Design review of a nanobody against a DUF3168 domain-containing protein

The nanobody covers a surface of strands, loops and a short helical stretch on a DUF3168 domain-containing protein from Oscillospiraceae. Aromatic and other nonpolar side chains share this surface with several acidic ones. All structures and outcomes here are computed, and none is measured in a laboratory.

Target sequence: MKEPKDVRAILTATGLPVAYRMWEEGKSPDPPFCVYYAGQANNMAADGVVYFSAQRYTIELYTDAKEPETEALVERALTAAGIYWTKDETYIESEHMHEIIYEIEV

Starting nanobody: QVQLVESGGGLVQAGGSLRLSCAASGFTFSTARMAWYRQAPGKEREWVAAIIIRINFTKYADSVKGRFTISRDNAKNTVYLQMNSLKPEDTAVYYCYVRLSGDYWGQGTQVTVSA

The two are predicted to dock like this:
């Protein structure tokens, strides 16, 4: 039986700054950094009894430029923890930043 | 319809303070990426400060870092720019900005800093 994975611990081990949901007032660091938050649990049920549950998380990586090496830090940490991840990416024109969004289940 | 309404500009002596407000409507405020820009006479519009509202990330131009603070109030759908230690070179029209499917600008508020 696998122990539940600790998303914060996995992200913290990358050496990047990490916050849950948002930064406290005046505490946001310069990129790169991660923000993560929990989503709704994925449940499988029969006869009204839950027999499978997985917790969704969204991880947002922010970088000042396209930084494949920084992205790889997060991706390697997730992969080493046995976590399947998907990736999407946008560019924030007003701040000249990249936002990389990972969706995971643990 | 997207609306951005700036207020709080005025005339102030060097070393003084002003607080600008940008009341926003017509879009989901809590997930927005907003900024302040300024334009002095005869100059190009320049970026001053930005905020990613959902995560409370803030960023400043070097010329205002340490003197200006951008913040938000989610309950009021409002972004602020606290301007301290004002200098004559801060004189400009200040514009609120949001990037959605396109660029949206407020009408601007005049800030004049006298020596």
């Amino acid at each position: 039986m696998k122990e539940p994975k600790d998303v914060r611990a996995i992200l913290t081990a990358t050496g990047l700054p990490v916050a849950y949901r948002m930064w406290e007032e005046g505490k946001s660091p310069d990129p790169p950094f991660c923000v993560y938050y929990a989503g709704q649990a994925n449940n499988m049920a029969a006869d009204g009894v839950v027999y499978f549950s997985a917790q969704r998380y969204t991880i947002e990586l922010y970088t000042d430029a396209k930084e494949p090496e920084t992205e790889a830090l997060v991706e390697r940490a997730l992969t080493a923890a046995g976590i399947y991840w998907t990736k999407d990416e946008t560019y924030i024109e007003s701040e000249h930043m990249h936002e990389i969004i990972y969706e995971i289940e643990v | 319809q997207v609306q951005l309404v700036e207020s709080g500009g005025g005339l102030v002596q060097a070393g003084g303070s002003l607080r600008l407000s940008c009341a926003a409507s017509g879009f989901t405020f809590s997930t927005a990426r907003m900024a302040w820009y300024r334009q002095a006479p005869g100059k190009e519009r320049e970026w001053v400060a930005a905020i990613i509202i959902r995560i409370n990330f803030t960023k400043y131009a070097d010329s205002v870092k340490g003197r200006f603070t951008i913040s938000r109030d989610n309950a009021k759908n409002t972004v602020y720019l606290q301007m301290n230690s004002l200098k004559p070179e801060d004189t400009a029209v200040y514009y609120c900005y949001v990037r959605l499917s396109g660029d949206y600008w407020g009408q601007g508020t005049q800030v004049t800093v006298s020596a």

Numbering runs sequentially along each chain and follows no antibody scheme. Each candidate is made from, and compared with, the parent sequence, meaning the best design up to that point.

The first candidate changes asparagine 56 to arginine and threonine 58 to serine in CDR2, and arginine 99 to tyrosine in CDR3. If these changes go ahead, the parent sequence is predicted to be outperformed as a binder. The binder's Asn56 hydrogen-bonds to target Glu25 and the Trp23 backbone, whereas arginine lies against target Met22 and forms a salt bridge with Glu25. Ser58 keeps the backbone hydrogen bond to target Ser28, and Tyr99 finds no lasting partner. The new charge pair plausibly helps, though no change is isolated. All three are carried forward.

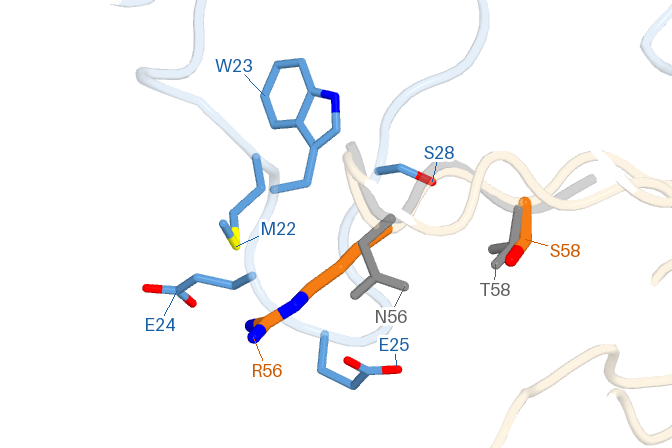
Asparagine 56 to arginine and threonine 58 to serine, with old side chains gray, new ones orange, and target Met22, Trp23, Glu25 and Ser28 blue. These views use one predicted model apiece and draw its polar contacts as dashes; only those that persist from model to model count as bonds in the text.

The variant with isoleucine 51 to valine, in CDR2, is predicted to bind more strongly. Isoleucine only grazes target Glu95, while valine hydrogen-bonds to it through the backbone. The binder's Tyr37 and Tyr99 gain contacts with target His96 and Glu93 respectively, as its Arg33 loses touch with target Glu95 and its Lys59 with target His96. The smaller side chain may let the loop settle differently, but these contacts do not establish the cause. Valine is kept.

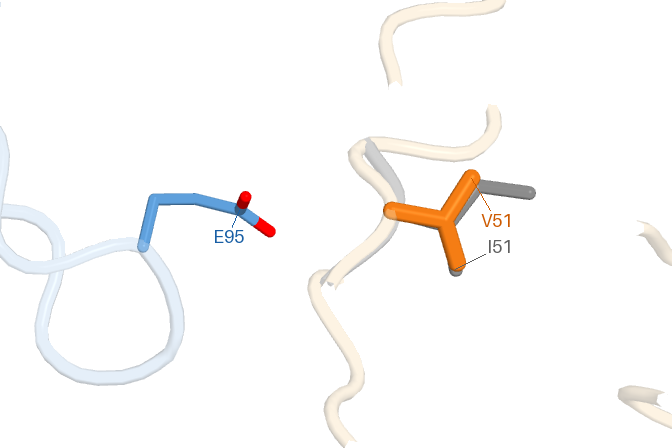
Isoleucine 51 to valine beside target Glu95.

Here is the call for isoleucine 55 to valine, in CDR2: predicted binding is sharply down. Both residues hydrogen-bond backbone to backbone with target Trp23. Isoleucine also nestles against target Phe33, Val35 and Tyr62, of which valine reaches only Val35. Removing a single carbon apparently leaves this hydrophobic pocket underfilled, and Ile55 stays.

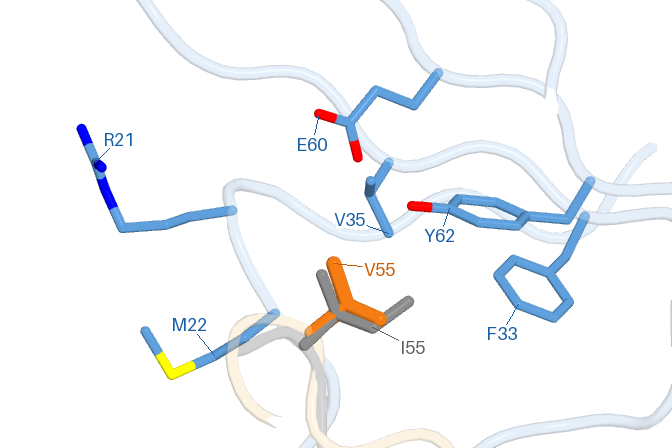
Isoleucine 55 to valine among target Phe33, Val35 and Tyr62.

The binder is next changed from tyrosine 97 to serine, in CDR3, and what follows for modelled binding is impairment. The tyrosine ring rests on target Ser94, whereas serine makes no consistent contact. The binder's Tyr37, Val51 and Tyr99 also lose their links to target His96, Glu95 and Glu93, suggesting that the ring helps seat this whole stretch. The change is dropped.

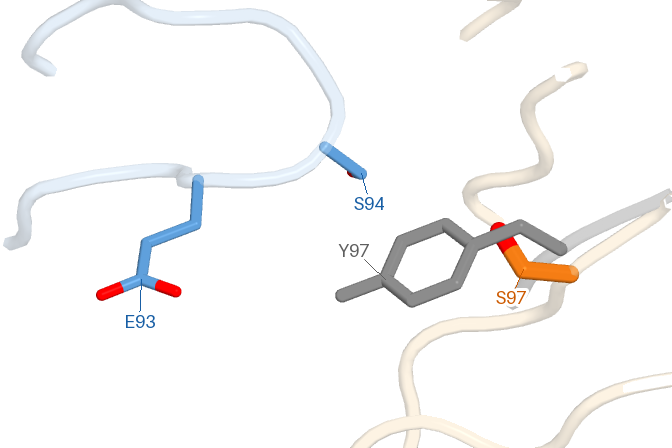
Tyrosine 97 to serine near target Glu93 and Ser94.

The predicted binding outcome for tyrosine 97 to asparagine, against the parent sequence, is a loss. Asparagine only brushes target Ser94, and the same neighboring links disappear as with serine. The binder's Arg33 and Lys59 regain contacts with target Glu95 and His96 without making up the difference. A small polar group seems a poor substitute for the ring's reach, so Tyr97 remains.

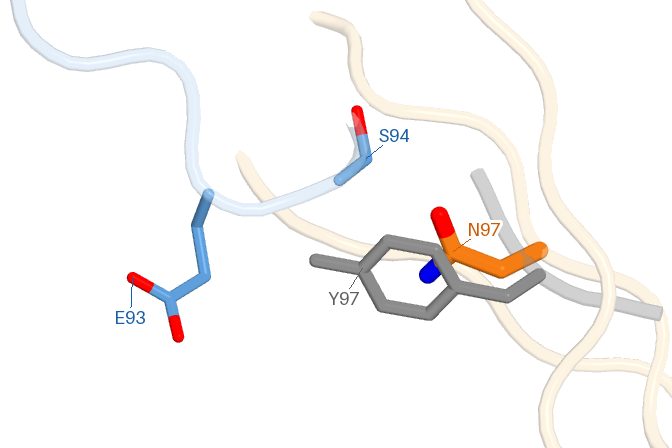
Tyrosine 97 to asparagine near target Glu93 and Ser94.

With alanine 35 to leucine in CDR1, isoleucine 55 to phenylalanine and tyrosine 99 to asparagine, the complex is expected to be far looser than with the parent sequence. In the parent, Ala35 touches target Ser94, Ile55 fills its pocket and Tyr99 lies against target Glu93. The candidate cannot be placed reliably on the target, so its contacts are unknown. Crowding by the larger residues is possible, but the changes cannot be separated, and none is kept.

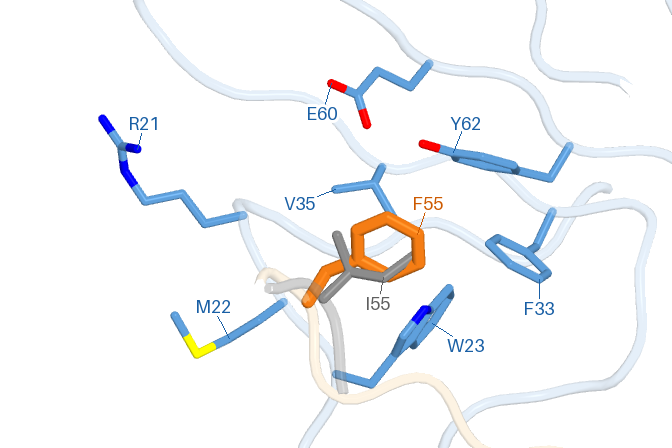
Isoleucine 55 to phenylalanine with target Trp23, Phe33, Val35 and Tyr62.

If isoleucine 52 to serine goes ahead in CDR2, the parent sequence is predicted to be roughly matched as a binder. Isoleucine's packing against target Tyr62 and Glu95 gives way to side-chain and backbone hydrogen bonds with Glu95. The binder's Val51 loses its own bond to that residue, while Lys59 gains one to the backbone of target His96. Polar contacts appear to compensate for the lost packing. With no clear gain, Ile52 stays.

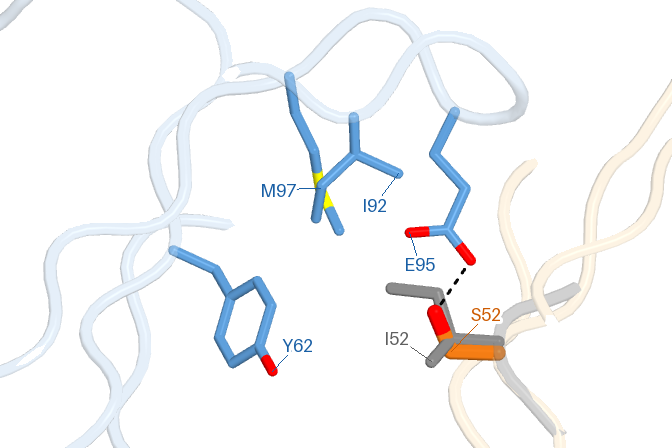
Isoleucine 52 to serine with target Tyr62, Ile92, Glu95 and Met97.

The variant with arginine 33 to tyrosine in CDR1, plus isoleucine 52 to glutamate and phenylalanine 57 to serine in CDR2, is predicted to bind much less strongly. In the parent, Arg33 pairs with target Glu99, Ile52 touches target Glu95, and Phe57 covers a patch that includes target Pro31, Phe33 and Met97. No dependable arrangement emerges for the candidate. Losing the charge pair, setting one acid beside another and removing the ring could each contribute. The set is discarded.

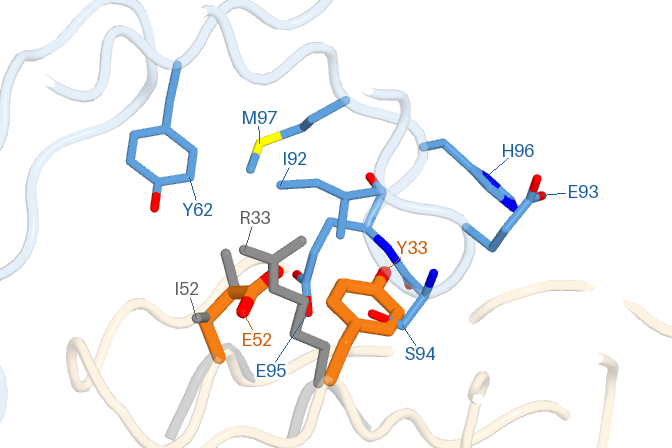
Arginine 33 to tyrosine and isoleucine 52 to glutamate, overlaid on the parent's pose near target Tyr62, Ile92 and Glu95.

For arginine 54 to threonine, in CDR2, the call is that computed binding is far down. Arginine forms a salt bridge with Glu60 on a target strand, while threonine merely skims target Arg21 and Met22. Threonine has neither the length nor the positive charge for that pairing, which probably explains the drop. Arg54 is retained.

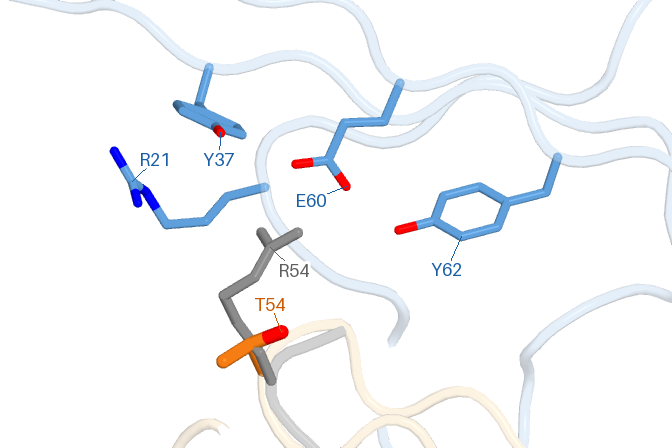
Arginine 54 to threonine with target Arg21, Tyr37, Glu60 and Tyr62.

The binder now takes alanine 50 to glycine, arginine 54 to serine and phenylalanine 57 to leucine, all in CDR2. What follows for predicted binding is impairment. Glycine largely gives up alanine's packing against target Glu95, and serine loses the bridge to target Glu60. Leucine still meets target Phe33 and Met97 but no longer Ser28, Pro31 or Glu95. Any of these losses may matter, and the contacts do not explain why the penalty is milder than for threonine 54 alone. The parent sequence stands.

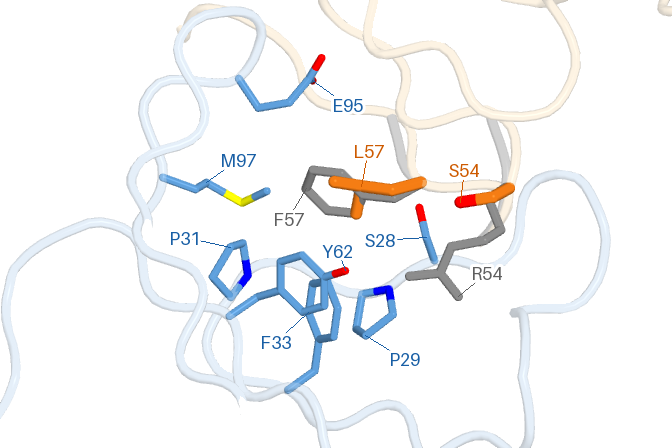
Phenylalanine 57 to leucine and arginine 54 to serine with target Pro31, Phe33, Tyr62 and Met97.

The expected binding outcome for arginine 33 to methionine, compared with the parent sequence, is a gain. Both side chains lie against target Ile92. Methionine gives up the salt bridge to target Glu99, and its backbone gains a hydrogen bond to target Ser94. A flexible nonpolar chain may suit this spot because it packs without the cost of partly burying a charge. Met33 is carried forward.

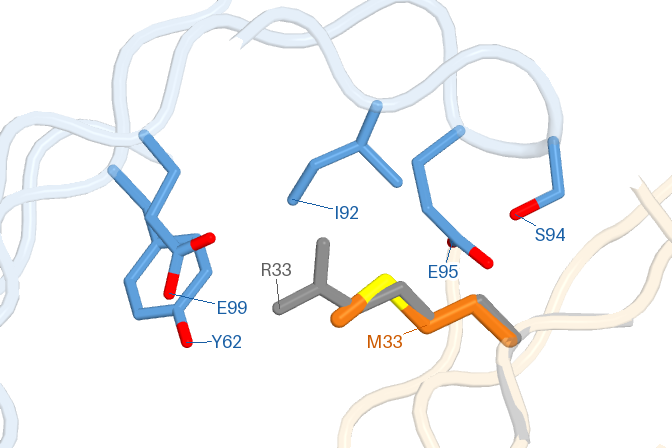
Arginine 33 to methionine with target Ile92, Ser94 and Glu99.

The complex bearing arginine 56 to glycine is predicted to be much looser than with the parent sequence. Arginine lies along target Met22 and Trp23 and pairs with Glu25, whereas glycine scarcely reaches target Trp23 and Ser28. The binder's Arg54 picks up target Tyr62 and Glu99, but its Met33 and Ala35 lose target Ser94 and its Tyr37 loses target His96. The missing side chain, perhaps with added loop flexibility, seems to disturb the wider interface. Arg56 stays.

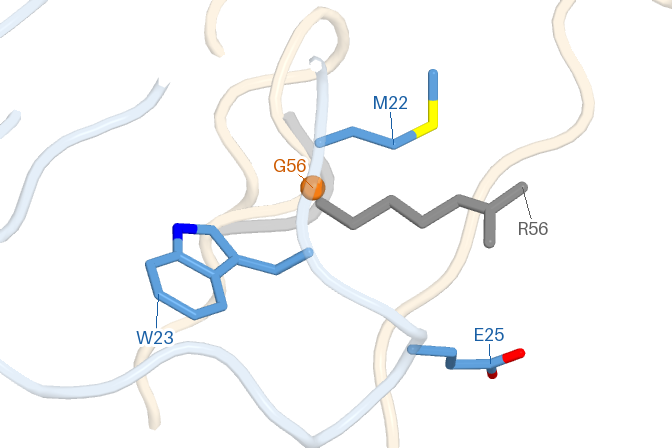
Arginine 56 to glycine beside target Met22, Trp23 and Glu25.

If arginine 54 to phenylalanine goes ahead, the parent sequence is expected to be by far the better binder. An uncharged ring cannot reproduce the salt bridge to target Glu60, and the candidate's placement is too uncertain to read new contacts. Bulk alone appears insufficient here, and the change is dropped.

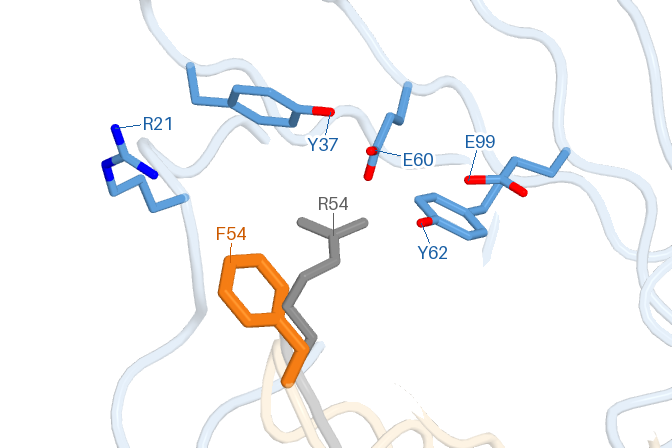
Arginine 54 to phenylalanine, overlaid on the parent's pose near target Tyr37, Glu60 and Glu99.

The arginine 54 to glutamine variant is predicted to bind far less strongly, and it too lacks a reliable position on the target. Glutamine is fairly long and can donate hydrogen bonds, but it is neutral and shorter than arginine. This supports the inference that a positive charge must reach target Glu60. Arg54 again remains.

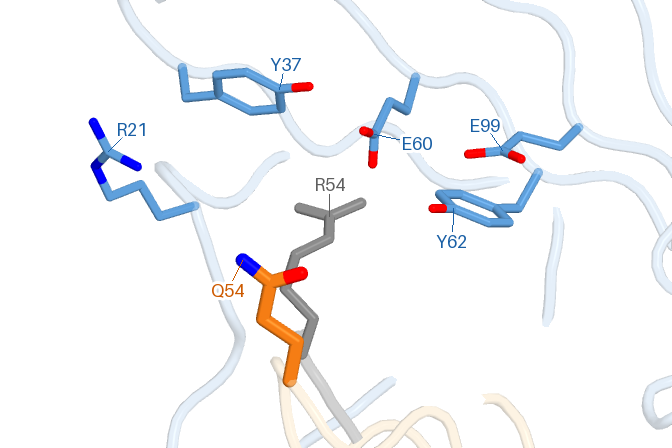
Arginine 54 to glutamine, overlaid on the parent's pose near target Tyr37, Glu60 and Tyr62.

Here is the call for arginine 54 to histidine, isoleucine 55 to valine and phenylalanine 57 to asparagine: modelled binding is steeply down. The parent's residues supply the bridge to target Glu60 and the packing around target Phe33, while the candidate yields no trustworthy contacts. Valine 55 is already costly alone, so the shares of the mostly neutral histidine and polar asparagine are unknown. None is adopted.

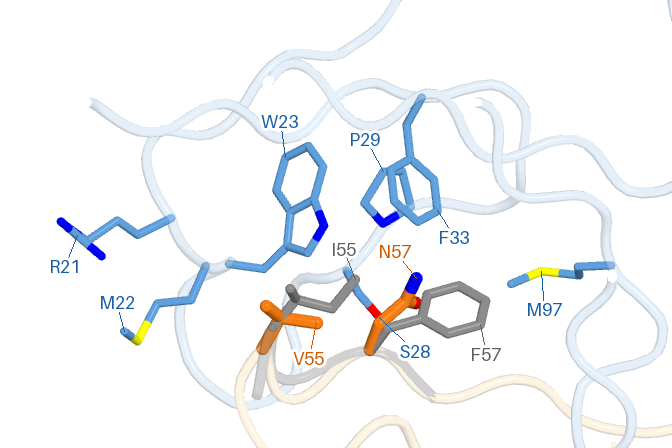
Isoleucine 55 to valine and phenylalanine 57 to asparagine, overlaid on the parent's pose near target Trp23, Phe33 and Met97.

The binder receives valine 51 to isoleucine, phenylalanine 57 to serine and serine 58 to threonine. What follows for predicted binding is severe impairment. Positions 51 and 58 keep their backbone bonds to target Glu95 and Ser28, so the former does not require valine. Ser57 makes only glancing contact where the ring covers target Ser28, Pro31, Phe33 and Met97. Neighboring CDR2 contacts rearrange, and the binder's Ala35 and Tyr37 disengage. Losing the ring is a likely cause, although undoing the favorable valine may add to it. The parent sequence is kept.

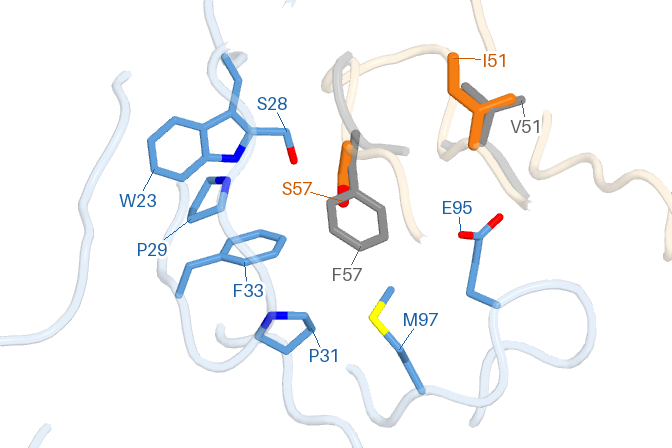
Phenylalanine 57 to serine and valine 51 to isoleucine with target Pro31, Phe33, Glu95 and Met97.

The computed binding outcome for alanine 50 to leucine, isoleucine 55 to leucine and tyrosine 99 to phenylalanine, against the parent sequence, is a large loss. The original residues meet target Glu95, the Phe33 pocket and Glu93 respectively, and the candidate has no well-defined binding arrangement. Extra bulk at 50 or altered branching at 55 could spoil the fit, but no change is isolated. The set is left behind.

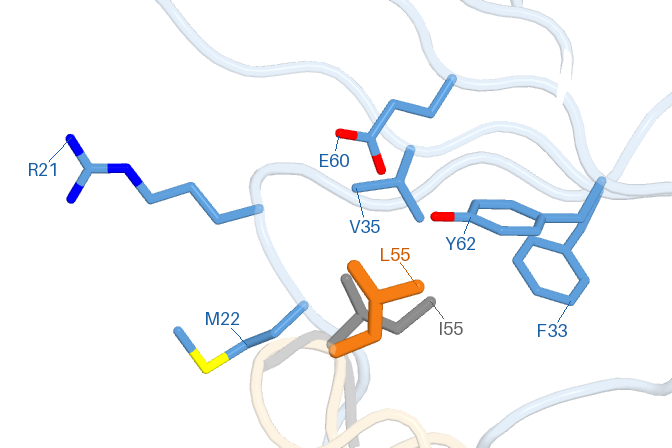
Isoleucine 55 to leucine among target Phe33, Val35 and Tyr62.

The best design overall combines arginine 33 to methionine, isoleucine 51 to valine, asparagine 56 to arginine, threonine 58 to serine and arginine 99 to tyrosine. It is predicted to bind far better than the starting nanobody, and its interface is modelled with confidence.

Final sequence: QVQLVESGGGLVQAGGSLRLSCAASGFTFSTAMMAWYRQAPGKEREWVAAVIIRIRFSKYADSVKGRFTISRDNAKNTVYLQMNSLKPEDTAVYYCYVYLSGDYWGQGTQVTVSA

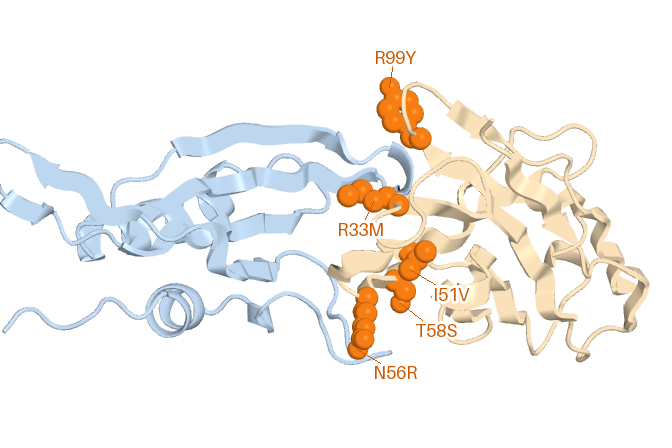
The whole final complex, with the target pale blue, the binder pale orange and side chains that differ from the start as orange spheres.

The predictions favor a binder whose CDR2 puts hydrophobic side chains between long, positive ones. Arg54 and Arg56 reach target Glu60 and Glu25, Ile55 fits against target Phe33, Val35 and Tyr62, and Phe57 covers target Pro31, Phe33 and Met97. The evidence for Phe57 comes only from combined changes. Along target residues 92 to 96, the predictions favor a nonpolar Met33, a compact Val51 and an aromatic Tyr97, while position 52 accepts isoleucine or serine. Ser58 and Tyr99 have no separately established benefit. The binder's Tyr37, Trp47, Lys59 and Arg72 also contact the target but are never varied.

The predictions argue against neutral replacements at 54, a shorter side chain at 55, glycine at 56 and small polar residues at 97. Replacing Phe57 or enlarging Ala35 or Ala50 also calls for caution, though each is tried only alongside other changes. Salt bridges are best judged individually on this surface: the one to target Glu60 appears central, while the one to target Glu99 can be given up with a predicted gain.